The target is the sulfur carrier subunit of molybdopterin synthase from Euwallacea, possibly just one domain of it: MVVKVKLLLFARARELAGKSVDTLILPDALSCHNLLEIIVKQYSLQQIKSNILISVNQDLCHIEDHLSLSEGDEVAIIPPLSGG

The binder is a 116-residue nanobody, which starts as: EVKLVESGGGLVQPGGSLRLSCAASGSIDSLPIMGWYRQTPGKQRDLVADIMRNGFGIYGDSVKGRFTISRDNTKNTVYLQMNSLKPEDTAVYYCYGVDSDGVEYWGQGTQVTVSS

Folding the sequences together gives this model.
């Protein structure tokens, strides 16, 4: 089963993707790891992939977490903290 | 529908501090993405900082450790505290926000000049 979510791209993720907000159709059950892989591929974020943080409705997800997504959930892409 | 108004810019010596304010005419809860960009003449604008609904700040490389973004929901205002200012920070600073439909809102800009 699939749901539509709001994707929020912050900072360098926005610059690389070329957009701030999108609607994305996702499985309603998936791992945070799989979510990361889908987003990195779709928005060409390979450059920052290893350090991206993802939040769902303001809560950070950990790579091993299993997610239950609902229609209209906010998925935020938070780029890495870098030394410059 | 949302209007953003910046204030707090000015002239300051290197090493000084300024605090910018961005007041919104509506609730900032309607803007999941807010932040600051800056632009020098003849150049593309630079990301300074973003802020999430929950107050988590995300910073551009050139300002990390020196600038702090924050929000006050009771005043519908986002702040940028700028410390250890350098001549390279001289620019017009723009507040911006994006709603959940991807509509962008921009302020008019406030000049920050760092010069001895």

The site centers on target strand residues K6, L8, F10, S20, E74 and I78, flanked by R14 on a helix and A11 and Q58 on loops. All three of the nanobody's binding loops (CDR1, CDR2 and CDR3) reach it, as does part of the framework. Numbering runs sequentially along each chain, with no antibody scheme applied.

Every structure and every effect on binding here is computed, not measured. Each swap changes the binder and is compared with the working design, the best one up to that point.

## Alanine at 98

Does V98A help or hurt binding? It is predicted to help. V98, in CDR3, rests against the target's S20, while alanine only grazes it. The binder's Y96 also loses its hydrogen bond to target R14, so the contacts don't explain the gain, though a smaller side chain may let the loop settle more comfortably. V98A joins the working design.

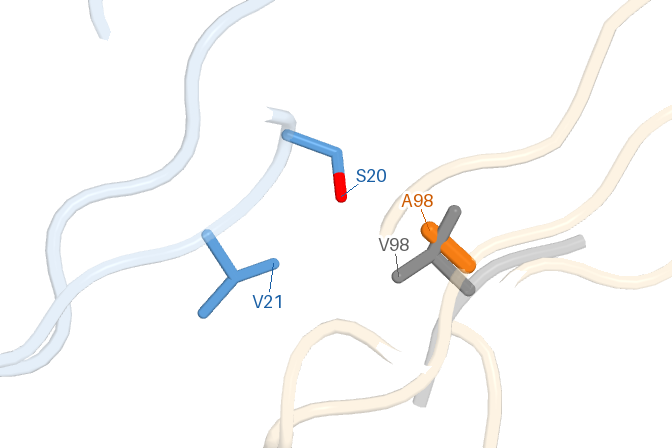
V98A near target S20 and V21, with the old side chain in gray, the new one in orange and target residues in blue. Only one of the repeated predictions is pictured each time, with dashes for its possible hydrogen bonds; some don't hold up in repeat predictions, and the text doesn't count them.

## Leucine at 32

Is P32L worth making for tighter binding? No, it is predicted to bind far worse. P32, in CDR1, lies against the target's L8, and with leucine there the complex can't be modelled reliably. Both residues are nonpolar, but proline's ring also restrains the backbone, which may be what this loop needs.

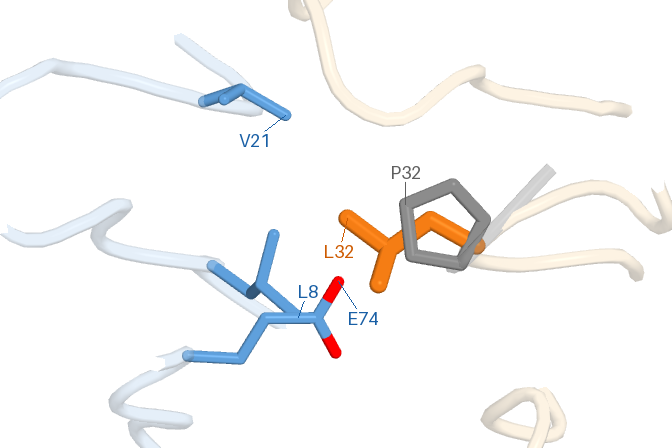
P32L laid onto the earlier design's pose, with target L8, V21 and E74.

## Tyrosine at 54

Is N54Y predicted to strengthen or weaken binding? To weaken it greatly. N54, in CDR2, has a backbone hydrogen bond with the target's Q58, and the tyrosine variant finds no convincing placement. Asparagine suits tight turns, so a bulky ring may disturb the loop's shape.

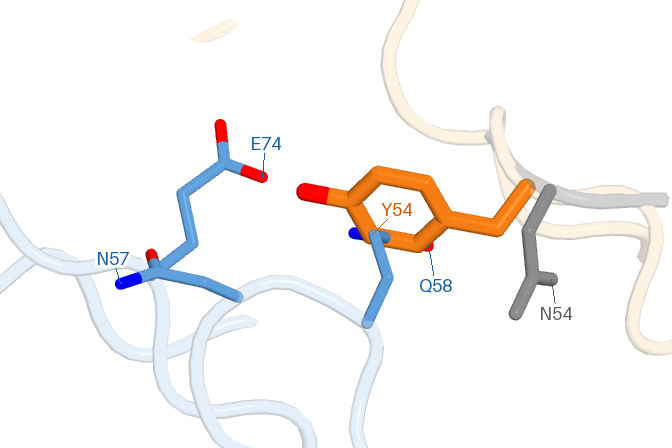
N54Y laid onto the earlier design's pose, with target N57, Q58 and E74.

## Asparagine at 53

Is R53N a gain, a loss or a wash? A large predicted loss. R53, in CDR2, leans on the target's Q58 and forms a salt bridge with its E74. The variant's binding mode is uncertain, plausibly because asparagine has neither the reach nor the charge for that pairing.

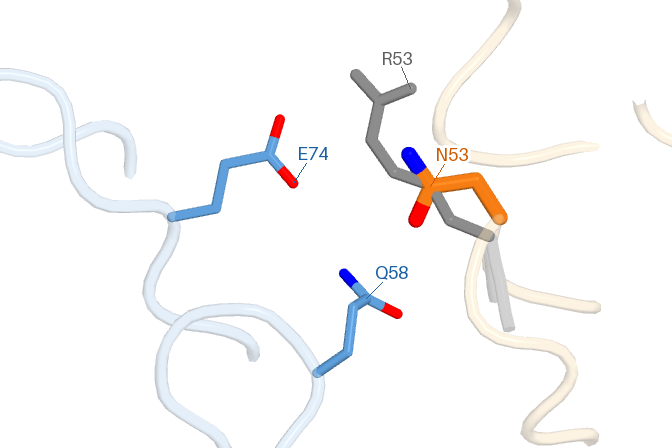
R53N laid onto the earlier design's pose, with target Q58 and E74.

## Glutamate at 53

Would R53E hold the target more firmly? No, far less firmly in the model. The binder docks differently, and E53 keeps no consistent contact with the target. In the old arrangement it would bring a negative charge toward the target's acidic E74, probably turning attraction into repulsion.

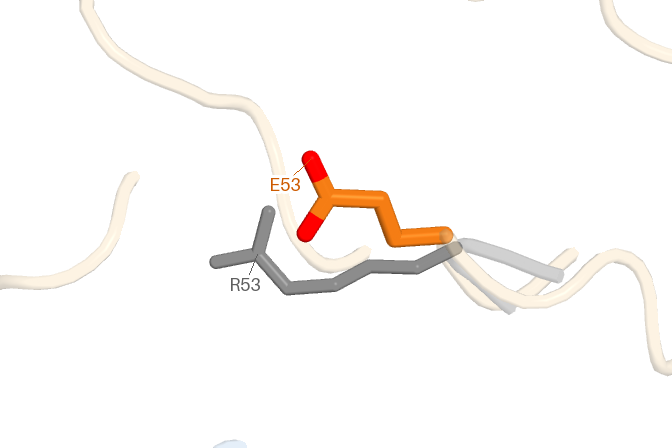
R53E, with the old binder laid onto the new pose and no target residue close enough to draw.

## Tyrosine at 33

What is the likely effect of I33Y? A large loss in predicted binding. I33, in CDR1, nestles against the target's L8, F10 and S20, a largely nonpolar patch well suited to isoleucine. Tyrosine yields no trustworthy complex, perhaps because its ring is too big for the space.

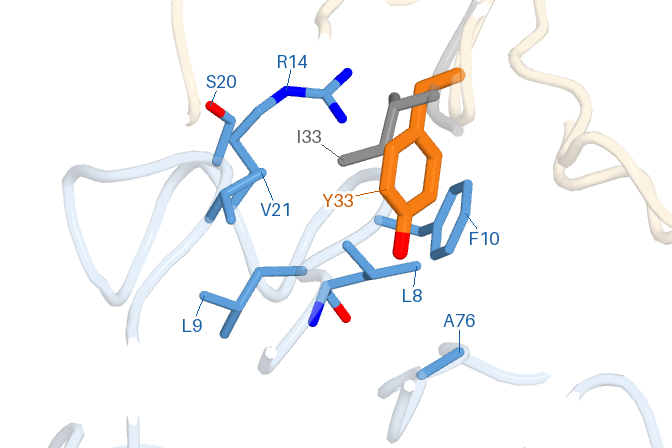
I33Y laid onto the earlier design's pose, with target residues including L8, F10 and S20.

## Phenylalanine at 53

Does R53F help or hurt? It hurts predicted binding badly, leaving the docking unresolved. Phenylalanine offers bulk but cannot replace the salt bridge to target E74. Polar, acidic and aromatic replacements all lose ground here, which suggests that arginine's positive charge matters.

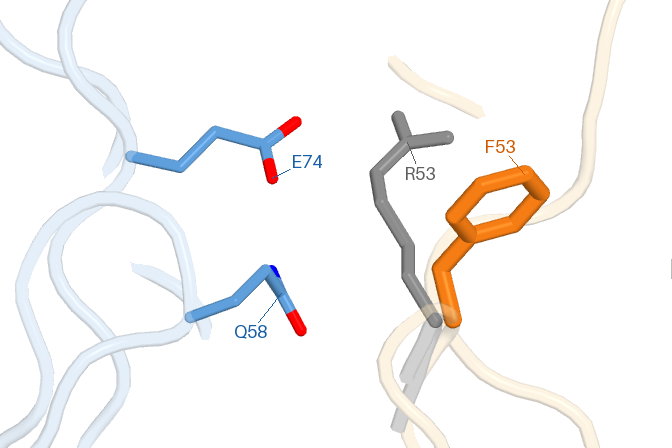
R53F laid onto the earlier design's pose, with target Q58 and E74.

## Serine at 33

Is I33S worth synthesizing? No, it is expected to bind much worse. Serine still meets the target's F10 and adds a hydrogen bond to R14, but it gives up L8 and S20. The binder's N54 also loses its backbone hydrogen bond to target Q58. One new polar contact apparently can't make up for a snug nonpolar fit.

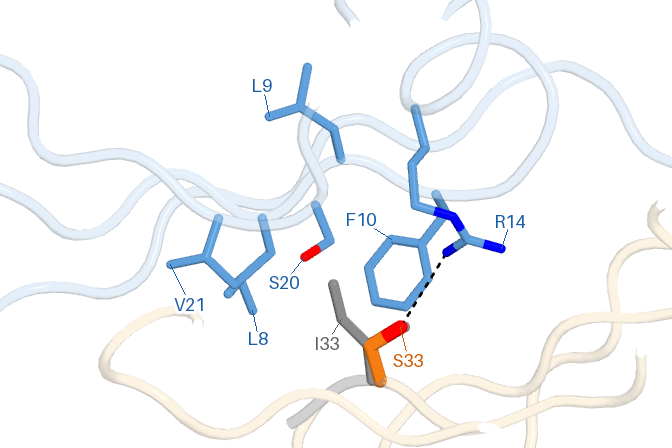
I33S with target residues including L8, F10, R14 and S20.

## Leucine at 100

Does S100L strengthen or weaken binding? It is predicted to strengthen it. S100, in CDR3, holds the target's K6 through a backbone hydrogen bond. Leucine keeps that bond and also presses against target K6 and E74. Though charged at their tips, lysine and glutamate have carbon stems that a nonpolar side chain can cover.

The binder's D101 loses its salt bridge to K6, but the added packing seems to outweigh that. The working design becomes V98A+S100L.

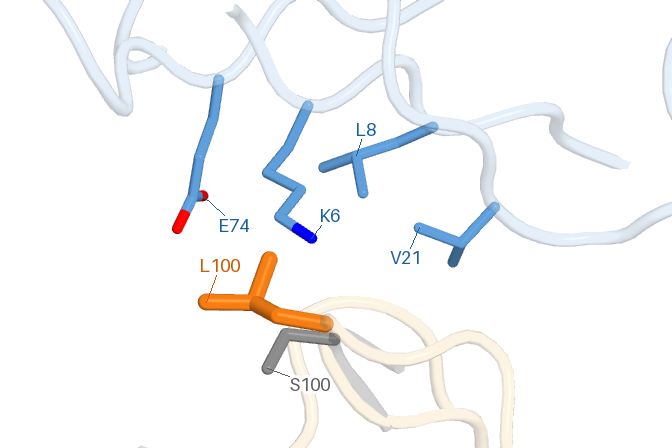
S100L with target K6, L8, V21 and E74.

## Proline at 102

Gain, loss or wash for G102P? A heavy predicted loss. G102, in CDR3, only brushes the target's S20 and V21, yet the proline variant can't be placed with confidence. Glycine allows backbone angles that other residues resist, and the loop may depend on that freedom.

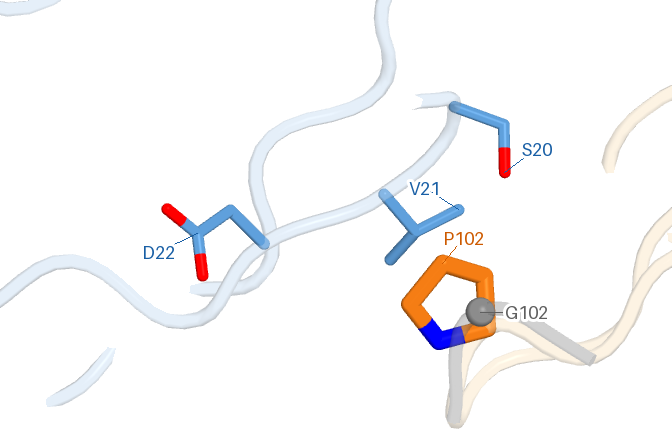
G102P laid onto the earlier design's pose, with target S20, V21 and D22.

## Alanine at 57

Would G57A give a firmer grip? No, the predicted grip is far weaker, and no dependable complex emerges. G57, in CDR2, has no lasting contact with the target, so contacts can't account for this. Even a methyl group may disturb the stretch that positions the binder's I58 against target F10 and I78.

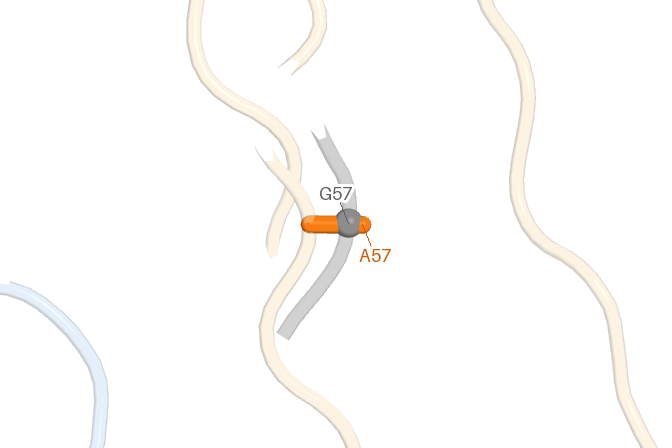
G57A laid onto the earlier design's pose, with no target residue close enough to draw.

## Arginine at 102

What is G102R likely to do? Cut predicted binding sharply. Where glycine skims target S20 and V21, arginine lies against V2, V3 and E71, forming a salt bridge with E71. These contacts belong to a different docking arrangement, so they don't simply add to the existing interface.

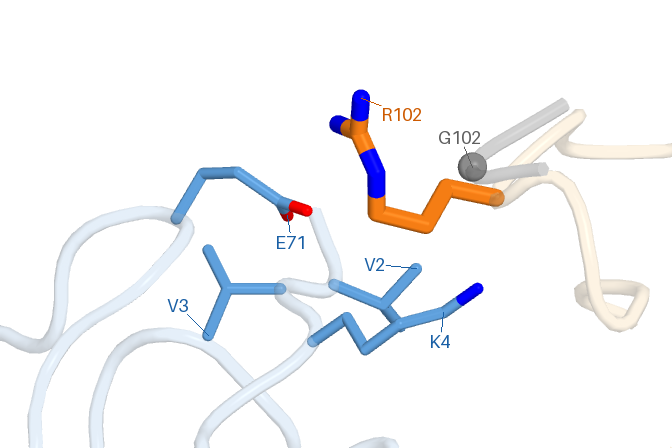
G102R, with the old binder laid onto the new pose, near target V2, V3, K4 and E71.

## Proline at 54

Does N54P help or hurt? It hurts a great deal in the prediction. In the current working design, N54 sits against the target's Q58, whereas proline holds no regular contact. Proline restricts the backbone and lacks an amide hydrogen, so, like tyrosine, it may be a poor match for this bend in CDR2.

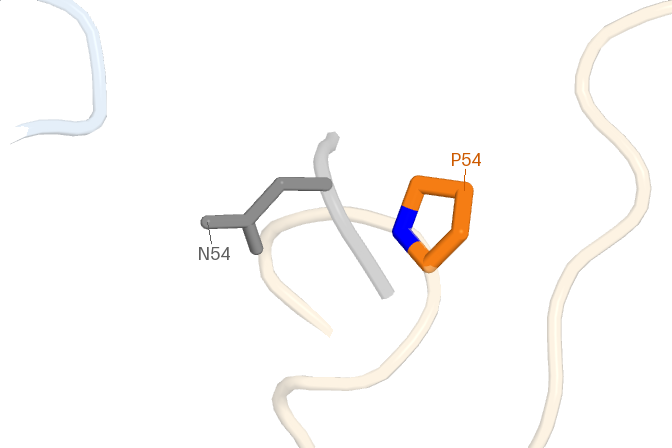
N54P, with the old binder laid onto the new pose and no target residue close enough to draw.

## Histidine at 101

Is D101H a good candidate for tighter binding? No, its predicted binding is far poorer, and its position on the target is uncertain. D101, in CDR3, now makes only glancing contact with target K6, too little to explain the drop. Its negative charge may still be useful near that lysine, or it may support the loop.

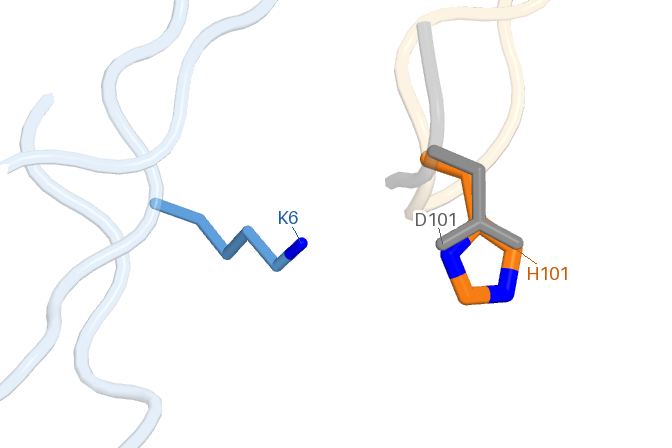
D101H laid onto the earlier design's pose, with target K6.

## Glutamine at 96

Is Y96Q expected to strengthen or weaken binding? To weaken it. Y96, at the base of CDR3, lies against the target's R14, while glutamine makes only faint contact with R14 and S20. An aromatic ring gives arginine a broad surface to rest on, which probably matters even without their earlier hydrogen bond.

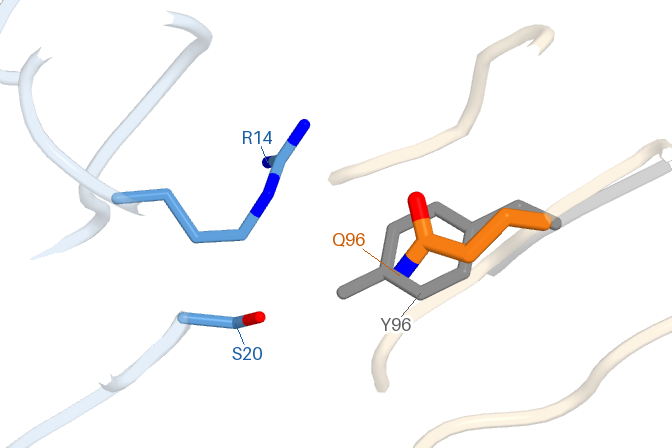
Y96Q with target R14 and S20.

## Glutamate at 99

Is D99E a gain, a loss or a wash? A large computed loss. D99, in CDR3, hardly reaches the target's V21, yet lengthening it by one carbon leaves no credible model of the complex. The contacts offer no explanation. Since the charge is unchanged, aspartate's shorter shape may matter within the loop.

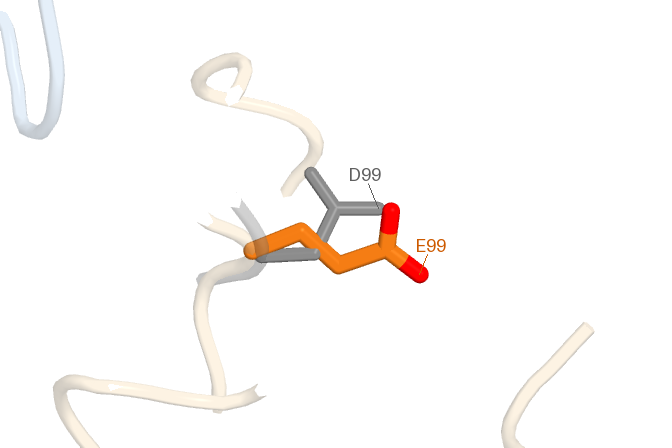
D99E laid onto the earlier design's pose, with no target residue close enough to draw.

## Valine at 50

Would the binder hold on more firmly with D50V? No, much less firmly by prediction, with no clear binding mode. D50, in CDR2, touches the target's F10, hydrogen-bonds to the backbone of A11 and forms a salt bridge with R14. Valine could offer nonpolar contact but neither polar interaction, which likely explains the loss.

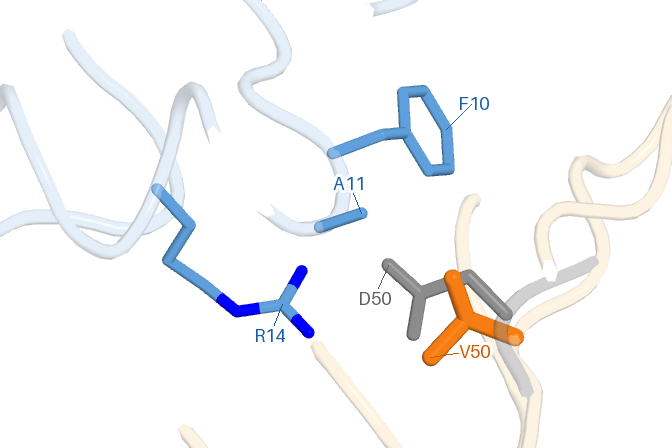
D50V laid onto the earlier design's pose, with target F10, A11 and R14.

## Leucine at 102

What should we expect from G102L? A steep fall in predicted binding. The binder shifts to another arrangement, with leucine against target V2, V3 and I25, away from glycine's neighbors S20 and V21. With proline and arginine also faring poorly, the original fit seems to need glycine's small size or flexibility.

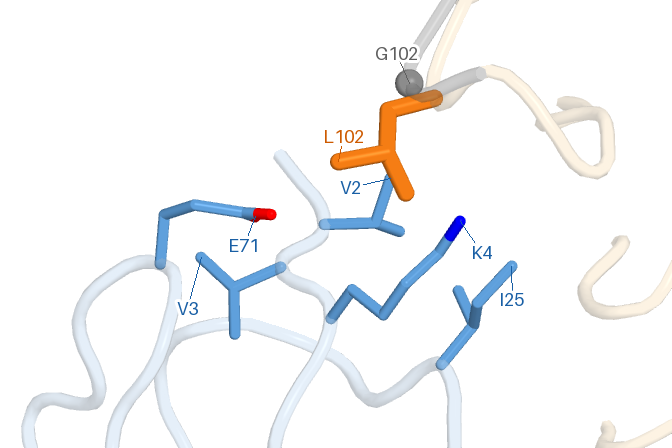
G102L, with the old binder laid onto the new pose, near target residues including V2, V3 and I25.

## Tryptophan at 99

Does D99W help or hurt? It hurts predicted binding severely. Tryptophan replaces aspartate's light touch on target V21 with a large ring, and the model settles on no reliable placement. Again the contacts say little, but both replacements are bigger than aspartate, which may be what the loop can't accommodate.

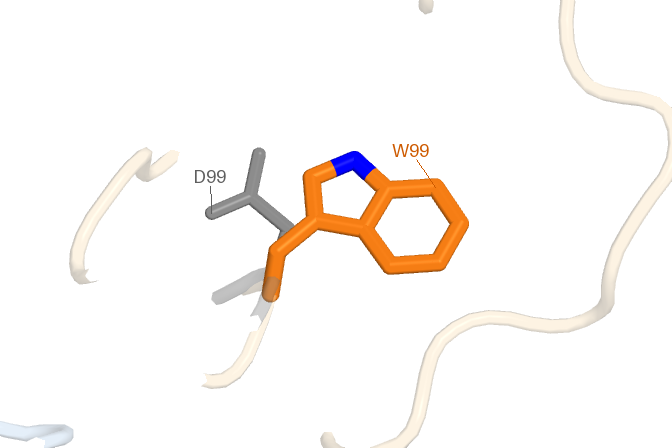
D99W laid onto the earlier design's pose, with no target residue close enough to draw.

## What this target wants

The best design overall is V98A+S100L, which has a confidently modelled interface and is predicted to bind far better than the starting nanobody: EVKLVESGGGLVQPGGSLRLSCAASGSIDSLPIMGWYRQTPGKQRDLVADIMRNGFGIYGDSVKGRFTISRDNTKNTVYLQMNSLKPEDTAVYYCYGADLDGVEYWGQGTQVTVSS

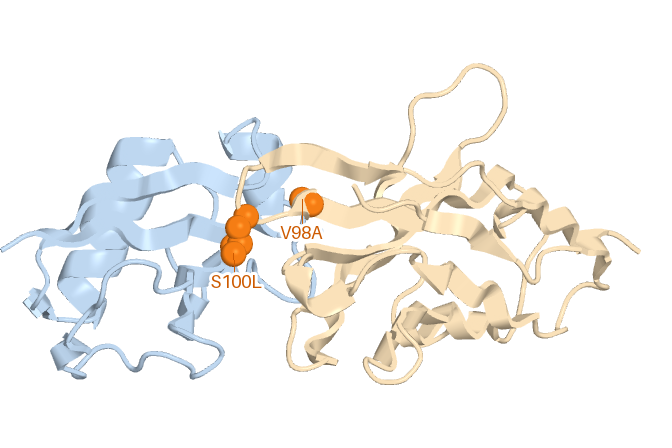
The final complex, with the target in pale blue, the binder in pale orange and the side chains changed from the start as orange spheres.

The predictions favor nonpolar cover over the target's L8, F10 and I78. The binder's P32 and I33 supply part of it, and neither a larger nor a smaller residue suits position 33. M52 and I58 supply more, though they are untested here.

Around that patch, the models favor matched charges: binder D50 for target R14, and binder R53 for target E74. The binder's aromatic Y96 also supports R14, as does a hydrogen bond from the untested framework residue Y37. In CDR3, they prefer a small alanine at 98 and a leucine at 100 that covers target K6 and E74.

The predictions argue against removing the charges at 50 and 53, and against assuming that a lightly contacting residue is free to change. The binder's N54, G57, D99, D101 and G102 have modest target contact or none, yet every swap tried at them sharply lowers predicted binding, possibly because they shape the loops that carry the interface.